Target, the ATP-dependent Clp protease ATP-binding subunit ClpC from Streptosporangiaceae (possibly a single domain): MFEKFTDRARQVVILSQNEARTLGHGSIDTEHILLGLLREGGGLAAQVLTSLGLSLEDVRLRVKEIVGHGQSAPPEFLPYTAAAGAVLQSSNQESAQRGHDRIGTEHILLALLRDRGSVAAQILVACGLDNDRVARATEELVRQYYPAG

Starting design, a 92-residue minibinder: DDDEIEELFEAFLDAAKKYGFKDLYKELQFVKSSGSSDKKLKKLFEVLKKVFEELKKEYKEAKEKGDEDADELLFILLMIQAFIEYYEEQLQ

Co-folded model of the target and the binder:
């Protein structure tokens, strides 16, 4: 499983914790994964999100408005919320169900978008989007990137 | 979920092998070969906590040296932590 993650997808995982720690939050949640996708910047997920008008700076502002800034000195290794842990687990399912052999940033994004009740979903709404619109754009780009059979 | 458990075993075996944790590698192989799924999960969880602590030592050393392996070690540590948190919640 870990070997299936592309280099960019691995960076998203690393950057998600970094964003949570920088905000002083005590856990890694869906909004930190969204920040990690944008901060990574080079994968298919970042391409979709920026094409829809999201910027890293705007999403950071929305995270602070909705979740707040936490305490300084969080633990070195933060726990995942159940919602964020499910995103990582579902990323493998998103790749496997499409017959893909790697887990890319696009699969993390598709997994993230499954939860319409998450804080990440709330942030997308605050930015004038919704999970379904982002998912459609992601699936379109995935179809272009991964040719049929 | 048995297929996901087997994929996780293989991923942790590969990590233990790569970083030279011979005793933990053997312990993981033993757990993989043992009995029922519930006993496998509990033993896997115990061994993963040991692997996590050893990998933290490797990560601190790699980070201090500016070693490029530091990012890979951090990714593995975060994945192990996500797995531990997920299974602790499922076992309640």
């Amino acid at each position: 499983m870990f070997e299936k993650f592309t280099d960019r997808a691995r960076q998203v995982v690393i950057l998600s914790q970094n964003e949570a720690r920088t905000l002083g939050h005590g856990s890694i949640d869906t909004e930190h994964i969204l920040l990690g996708l944008l901060r990574e910047g080079g994968g298919l997920a970042a391409q979709v999100l920026t094409s829809l008008g999201l910027s890293l700076e705007d999403v950071r502002l929305r995270v602070k408005e909705i979740v707040g800034h936490g305490q300084s000195a969080p633990p070195e290794f933060l726990p995942y919320t159940a919602a964020a842990g499910a995103v990582l687990q579902s990323s493998n399912q998103e790749s496997a169900q499409r017959g893909h052999d790697r887990i890319g940033t696009e699969h993390i994004l598709l997994a993230l978008l499954r939860d319409r009740g998450s804080v990440a979903a709330q942030i997308l709404v605050a930015c004038g989007l919704d999970n379904d619109r982002v998912a459609r754009a992601t699936e379109e780009l995935v179809r272009q990137y991964y040719p049929a059979g | 979920d048995d297929d996901e458990i087997e994929e996780l075993f293989e991923a942790f075996l590969d990590a233990a092998k790569k970083y030279g944790f011979k005793d933990l590698y053997k312990e993981l192989q033993f757990v993989k070969s043992s009995g029922s799924s519930d006993k496998k999960l509990k033993k896997l969880f115990e061994v993963l906590k040991k692997v996590f602590e050893e990998l933290k030592k490797e990560y601190k050393e790699a980070k201090e040296k500016g070693d490029e392996d530091a990012d890979e070690l951090l990714f593995i540590l975060l994945m192990i932590q996500a797995f531990i948190e997920y299974y602790e919640e499922q076992l309640q």

The site comprised target helix residues, including F2, R10, V13, I14, Q17 and G85 to Q89, and loop residues M1, F5 and E76 to T81. The binder met it with helix 4, flanked by helices 1 and 3. All structures and rankings here were computed, with predicted interface scores standing in for measured affinities. Each candidate was made from the running best and compared with it, and mutations always refer to the binder.

The first candidate was E4->K + E85->L. E4, in helix 1, grazed target Q89 and Q93, while E85, in helix 4, rested on target P79. It ranked level with the start and was not kept. The lysine remained peripheral and the leucine settled against target Y80, a nonpolar contact that brought no net gain in this pairing.

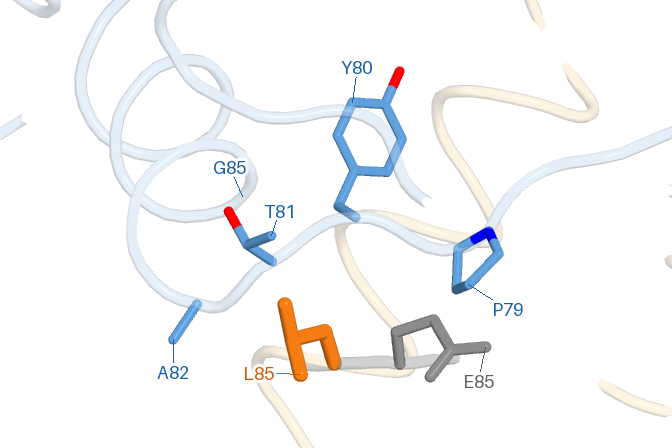
E85->L beside target P79 and Y80, with the old side chain gray, the new one orange and target residues blue. Throughout, dashed lines are the polar contacts of just the one model drawn; the text counts only contacts that most of the models share.

L77->M + A82->R changed two helix 4 residues, which lay against target F77 and Y80, respectively. The candidate ranked lower. Both contacts survived, and the arginine also reached target G85. A long, charged side chain may have fitted poorly where alanine had sat close to the target, though the methionine could have contributed.

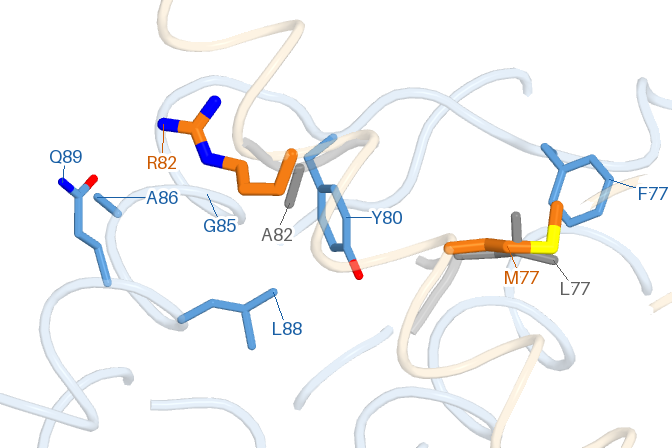
A82->R + L77->M with target F77, Y80 and G85.

E7->D + Q81->N shortened two polar side chains. E7 had a salt bridge to target K4 and a hydrogen bond to target N92, and Q81 hydrogen-bonded to the backbone of target F77 and L78. The score was essentially unchanged, and the start remained the running best. The aspartate had no lasting contact, while the asparagine kept the bond to target L78 and touched target Y80. The lost polar contacts apparently mattered little.

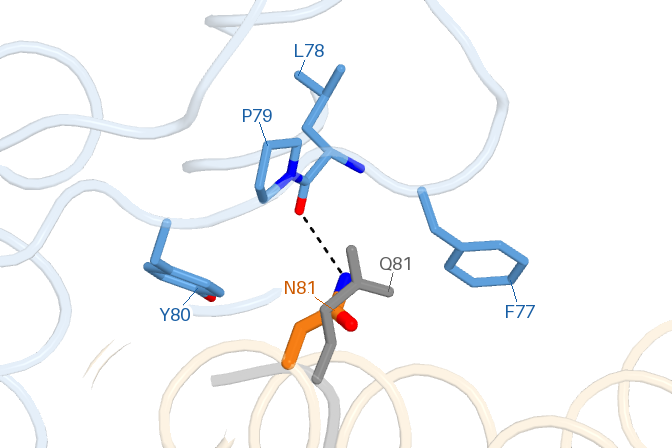
Q81->N beside the target loop from F77 to Y80.

In L74->Y + A82->I, the leucine had touched target I14 and F77, and the alanine target Y80. This candidate was inferior by the score. The replacements kept those contacts and the tyrosine added target Q17, but binder M79 lost target F5. Extra bulk at either position may have shifted helix 4.

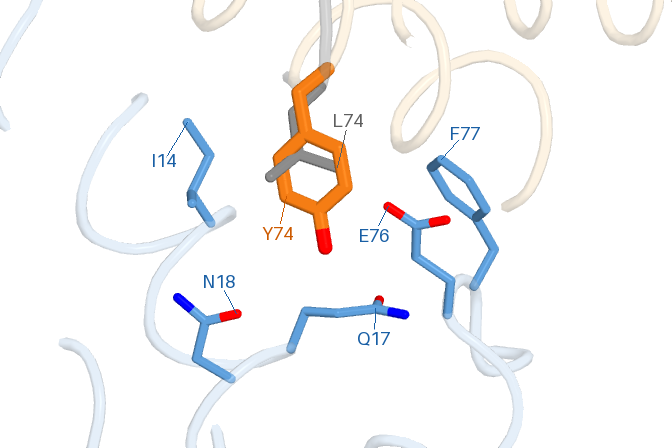
L74->Y with target I14, Q17 and F77.

Next came L77->T + F83->L, where L77 leaned on target F77 and F83 had no consistent contact. It ranked higher and became the running best. The threonine still met target F77, and the leucine reached target F2 and Q89. Binder L78 also gained target F77, I80 gained target F2, and Y87 hydrogen-bonded to target Q89. The two smaller side chains may have let the helix seat better, but their effects could not be separated.

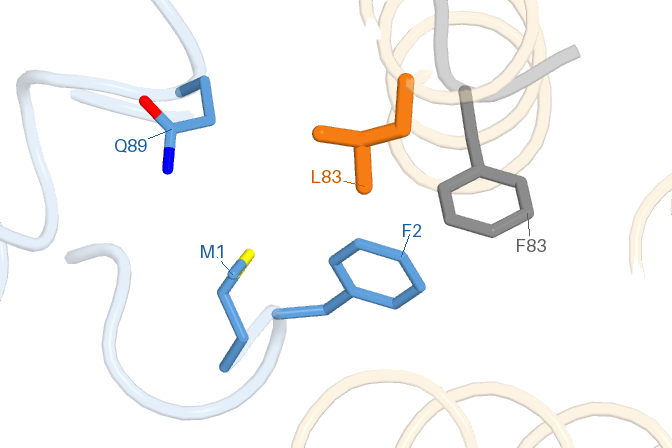
F83->L near target M1, F2 and Q89.

A11->Q + F75->V replaced a helix 1 alanine touching target F2 and a helix 4 phenylalanine spanning target F2, F5, R10, V13 and I14. The result ranked lower. The glutamine touched target M1 and F2, but the valine reached only R10 and I14, and binder M79 lost target V13 and L88. Valine was probably too short to cover the largely hydrophobic patch beneath the ring.

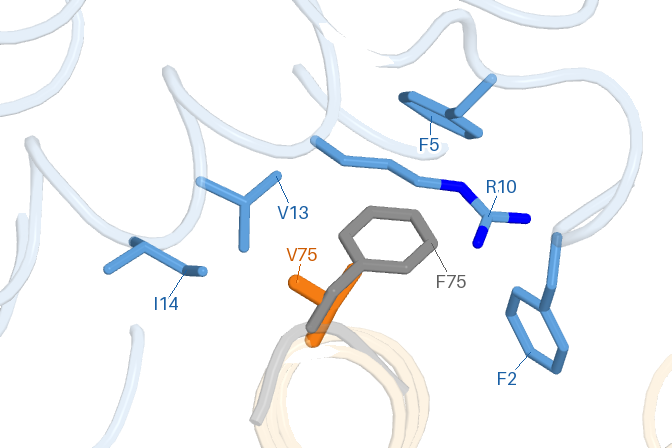
F75->V over target F2, F5, R10, V13 and I14.

E72->M + E85->A removed two acidic residues from helix 4. E72 formed a salt bridge with target R10, while E85 touched target P79 and hydrogen-bonded to the backbone of target Y80. Superior by the score, this candidate took over as the running best. The methionine lay along target R10, the alanine met target Y80, and binder A82 gained target L88. Closer nonpolar packing may have outweighed the lost polar bonds, though neither mutation was tested alone.

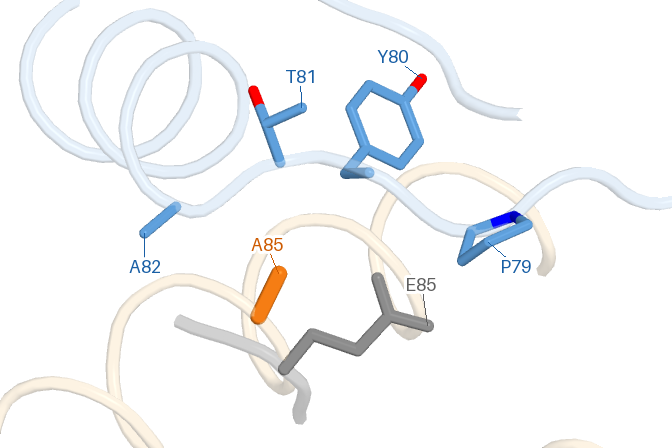
E85->A beside target P79 and Y80.

K56->H + L78->R involved a helix 3 lysine resting on target F77 and a helix 4 leucine nestled against target V13, I14 and Q17. It ranked far lower. The histidine kept its contact. The arginine hydrogen-bonded to target Q17 and the backbone of target L78, but lost I14. Those bonds probably could not repay the cost of putting a charge among nonpolar side chains.

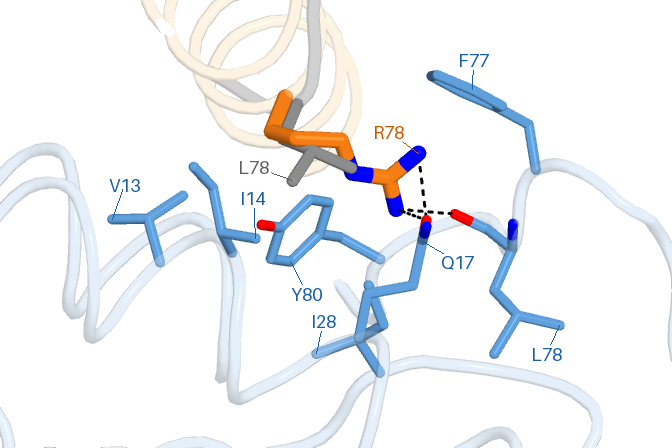
L78->R among target V13, I14, Q17, F77 and L78.

E58->Q + L78->P paired a helix 3 position lacking stable target contacts with the same leucine on target V13, I14 and Q17. By the score it was greatly inferior. The glutamine stayed clear of the target, and the proline touched only target V13 and F77. Proline was the likelier cause, since it has less reach and lacks the backbone NH that a helix uses for hydrogen bonding.

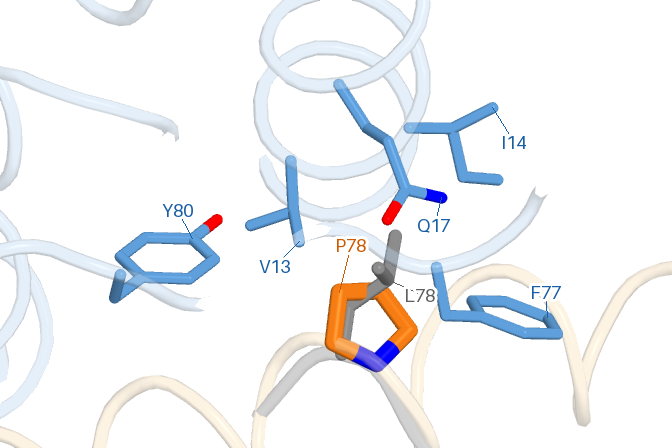
L78->P with target V13, I14, Q17 and F77.

In F75->V + E89->L, the ring had covered target F2, F5, R10 and V13, and the glutamate had touched target A82. The candidate fell far down the ranking. The leucine preserved its contact, but the valine again met only target R10 and I14, and binder M79 again lost target L88. The repeated pattern with a different partner mutation pointed to the missing ring.

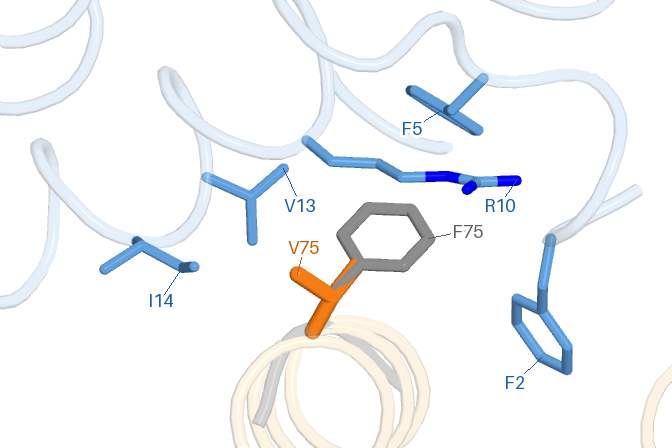
F75->V with target F2, F5, R10 and V13.

F75->L + L78->I made conservative swaps at the residues covering target F2, F5, R10 and V13, and target V13, I14 and Q17, respectively. This too ranked far lower. The new leucine lost target F2 and F5, and the isoleucine gave up target I14 and Q17 while gaining Y80. Hydrophobicity alone seemed insufficient, with side-chain shape mattering at one or both positions.

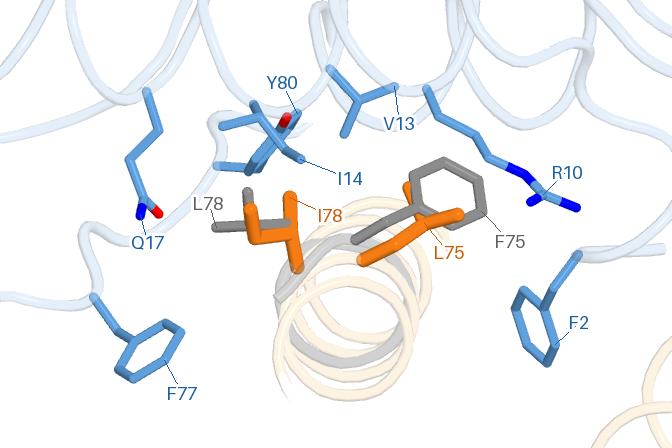
L78->I + F75->L with target F2, V13, I14, Q17 and Y80.

S34->I + I80->T altered a loop residue and a helix 4 residue, neither in regular contact with the target by then. The pair ranked higher and was carried forward as the running best. Neither replacement engaged the target, and binder D71 and Y87 lost their contacts with target I14 and Q89, respectively. The contacts did not explain the gain.

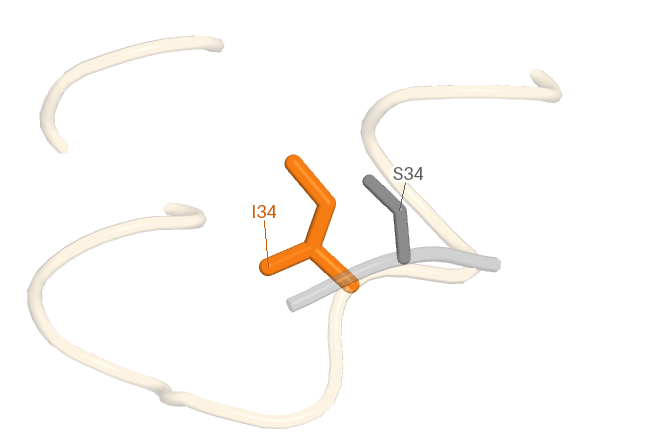
S34->I, with no target residue near enough to be drawn.

S36->D + T80->I changed another loop serine and restored the isoleucine, again at positions without a persistent target contact. It proved far inferior by the score. The aspartate stayed off the target, the isoleucine brushed target F2, and binder L83 gained F2. These contacts offered no explanation, although both results involving position 80 were consistent with a preference for threonine.

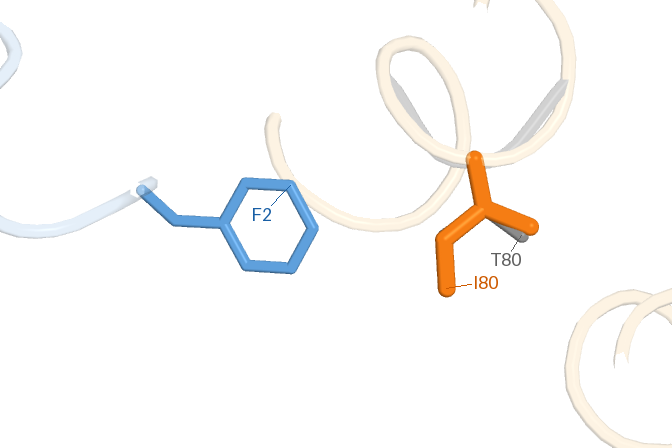
T80->I near target F2.

For M72->D + Q81->R, the methionine had touched target F2 and R10, while the glutamine bonded to the backbone of target L78 and lay on target Y80. The candidate roughly tied with the running best, which stayed in place. The aspartate formed a salt bridge with target R10, and the arginine bonded to the backbone of target F77 and L78 while lying along the loop. Both positions appeared to tolerate charge, unless opposing effects cancelled.

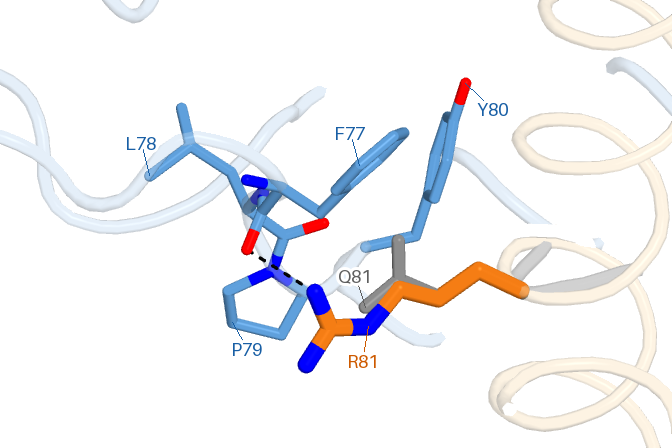
Q81->R along target F77, L78, P79 and Y80.

Y86->Q + Y87->W replaced two tyrosines late in helix 4. Y86 covered target G85, A86 and Q89, and Y87 only skimmed target Q89. The ranking went down. The glutamine kept the same neighbors and added a hydrogen bond to target Q89, the tryptophan remained marginal, and binder A82 lost target L88. A flat ring may have suited the surface over those small target residues better than a flexible amide.

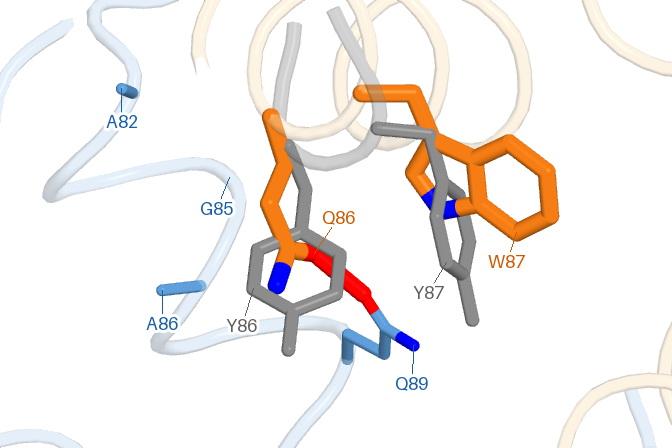
Y86->Q + Y87->W with target G85, A86 and Q89.

F52->I + Q81->T exchanged a helix 3 ring on target F77 and the glutamine that met target Y80 and the backbone of target L78. It scored about the same and was not adopted. The isoleucine lost contact with the target, and the threonine kept only Y80. Neither the ring contact nor the backbone bond seemed essential, though renewed contacts from binder D71 and Y87 may have compensated.

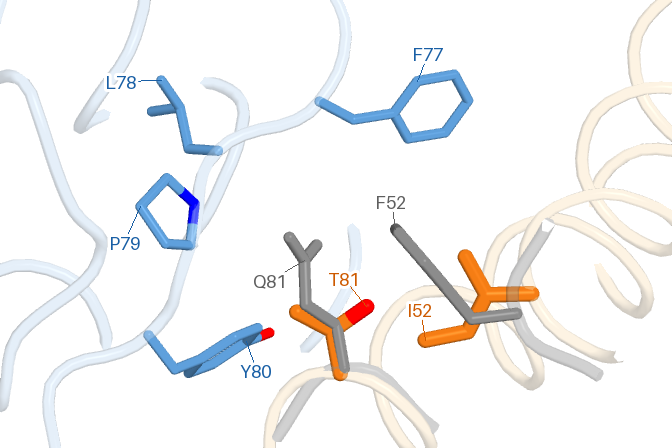
Q81->T + F52->I beside the target loop from F77 to Y80.

M79->Y + A82->L enlarged two helix 4 residues. M79 touched target F2, F5, V13 and L88, and A82 touched target Y80 and L88. The candidate ranked much lower. The tyrosine lost target V13 and L88 and picked up M1, while the leucine added target G85. A rigid ring probably could not follow methionine's path, and the leucine may have crowded the helix.

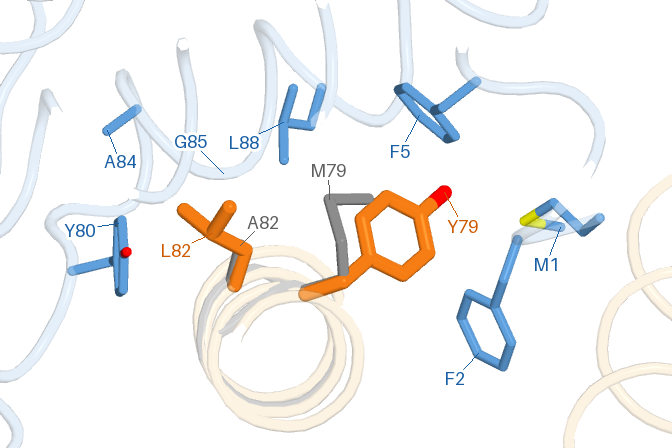
M79->Y + A82->L with target M1, F2, F5, Y80, G85 and L88.

Q81->I + A82->D replaced the glutamine bonded to the backbone of target L78 and the alanine against target Y80 and L88. It was inferior by a wide margin in the score. The isoleucine touched target F77 and Y80 without the bond, and the aspartate traded target L88 for G85. Since threonine at 81 had lost that bond without an overall drop, a carboxylate in nonpolar surroundings was the likelier cause.

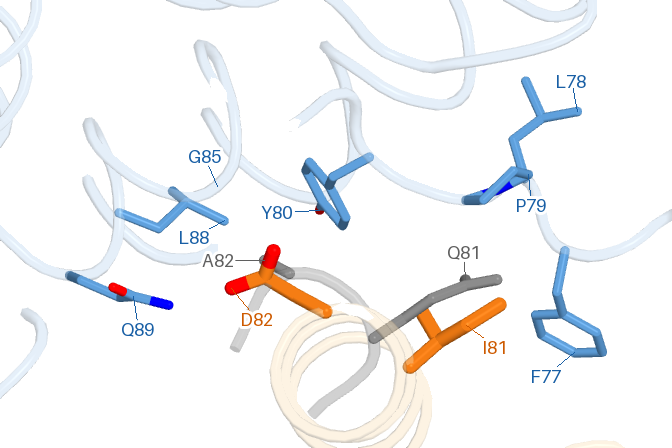
Q81->I + A82->D with target F77, Y80, G85 and L88.

The best design overall carried S34->I + E72->M + L77->T + I80->T + F83->L + E85->A. It ranked far higher than the start, and its interface was predicted with confidence.

Final design: DDDEIEELFEAFLDAAKKYGFKDLYKELQFVKSIGSSDKKLKKLFEVLKKVFEELKKEYKEAKEKGDEDADMLLFITLMTQALIAYYEEQLQ

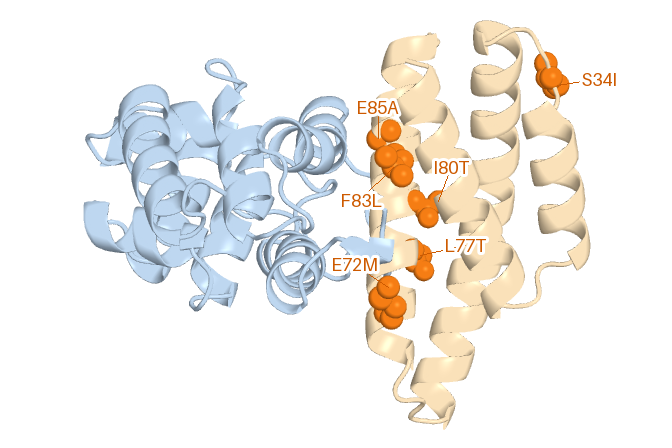
The final complex, with the target pale blue, the binder pale orange and side chains that differ from the start as orange spheres.

Against this target, the predictions favored a closely fitted hydrophobic face on binder helix 4. It centered on phenylalanine at 75 over target F2, F5, R10 and V13, leucine at 78 against target V13, I14, Q17 and F77, and flexible methionine at 79 reaching target F2, F5, V13 and L88. Alanine was preferred at 82, against target Y80 and L88. With less evidence, so were leucine at 74 and tyrosine at 86. Mutations came in pairs, so all these preferences were inferences.

Around that face, the higher-ranking combinations supplied smaller side chains at binder positions 77, 80, 83 and 85, with methionine at 72 and isoleucine at 34. Positions 7, 52, 72 and 81 appeared tolerant, and added hydrogen bonds or salt bridges did not reliably raise the ranking. The predictions argued against shrinking binder F75, putting charge, proline or beta-branching at 78, placing a ring at 79, or adding bulk or charge at 82.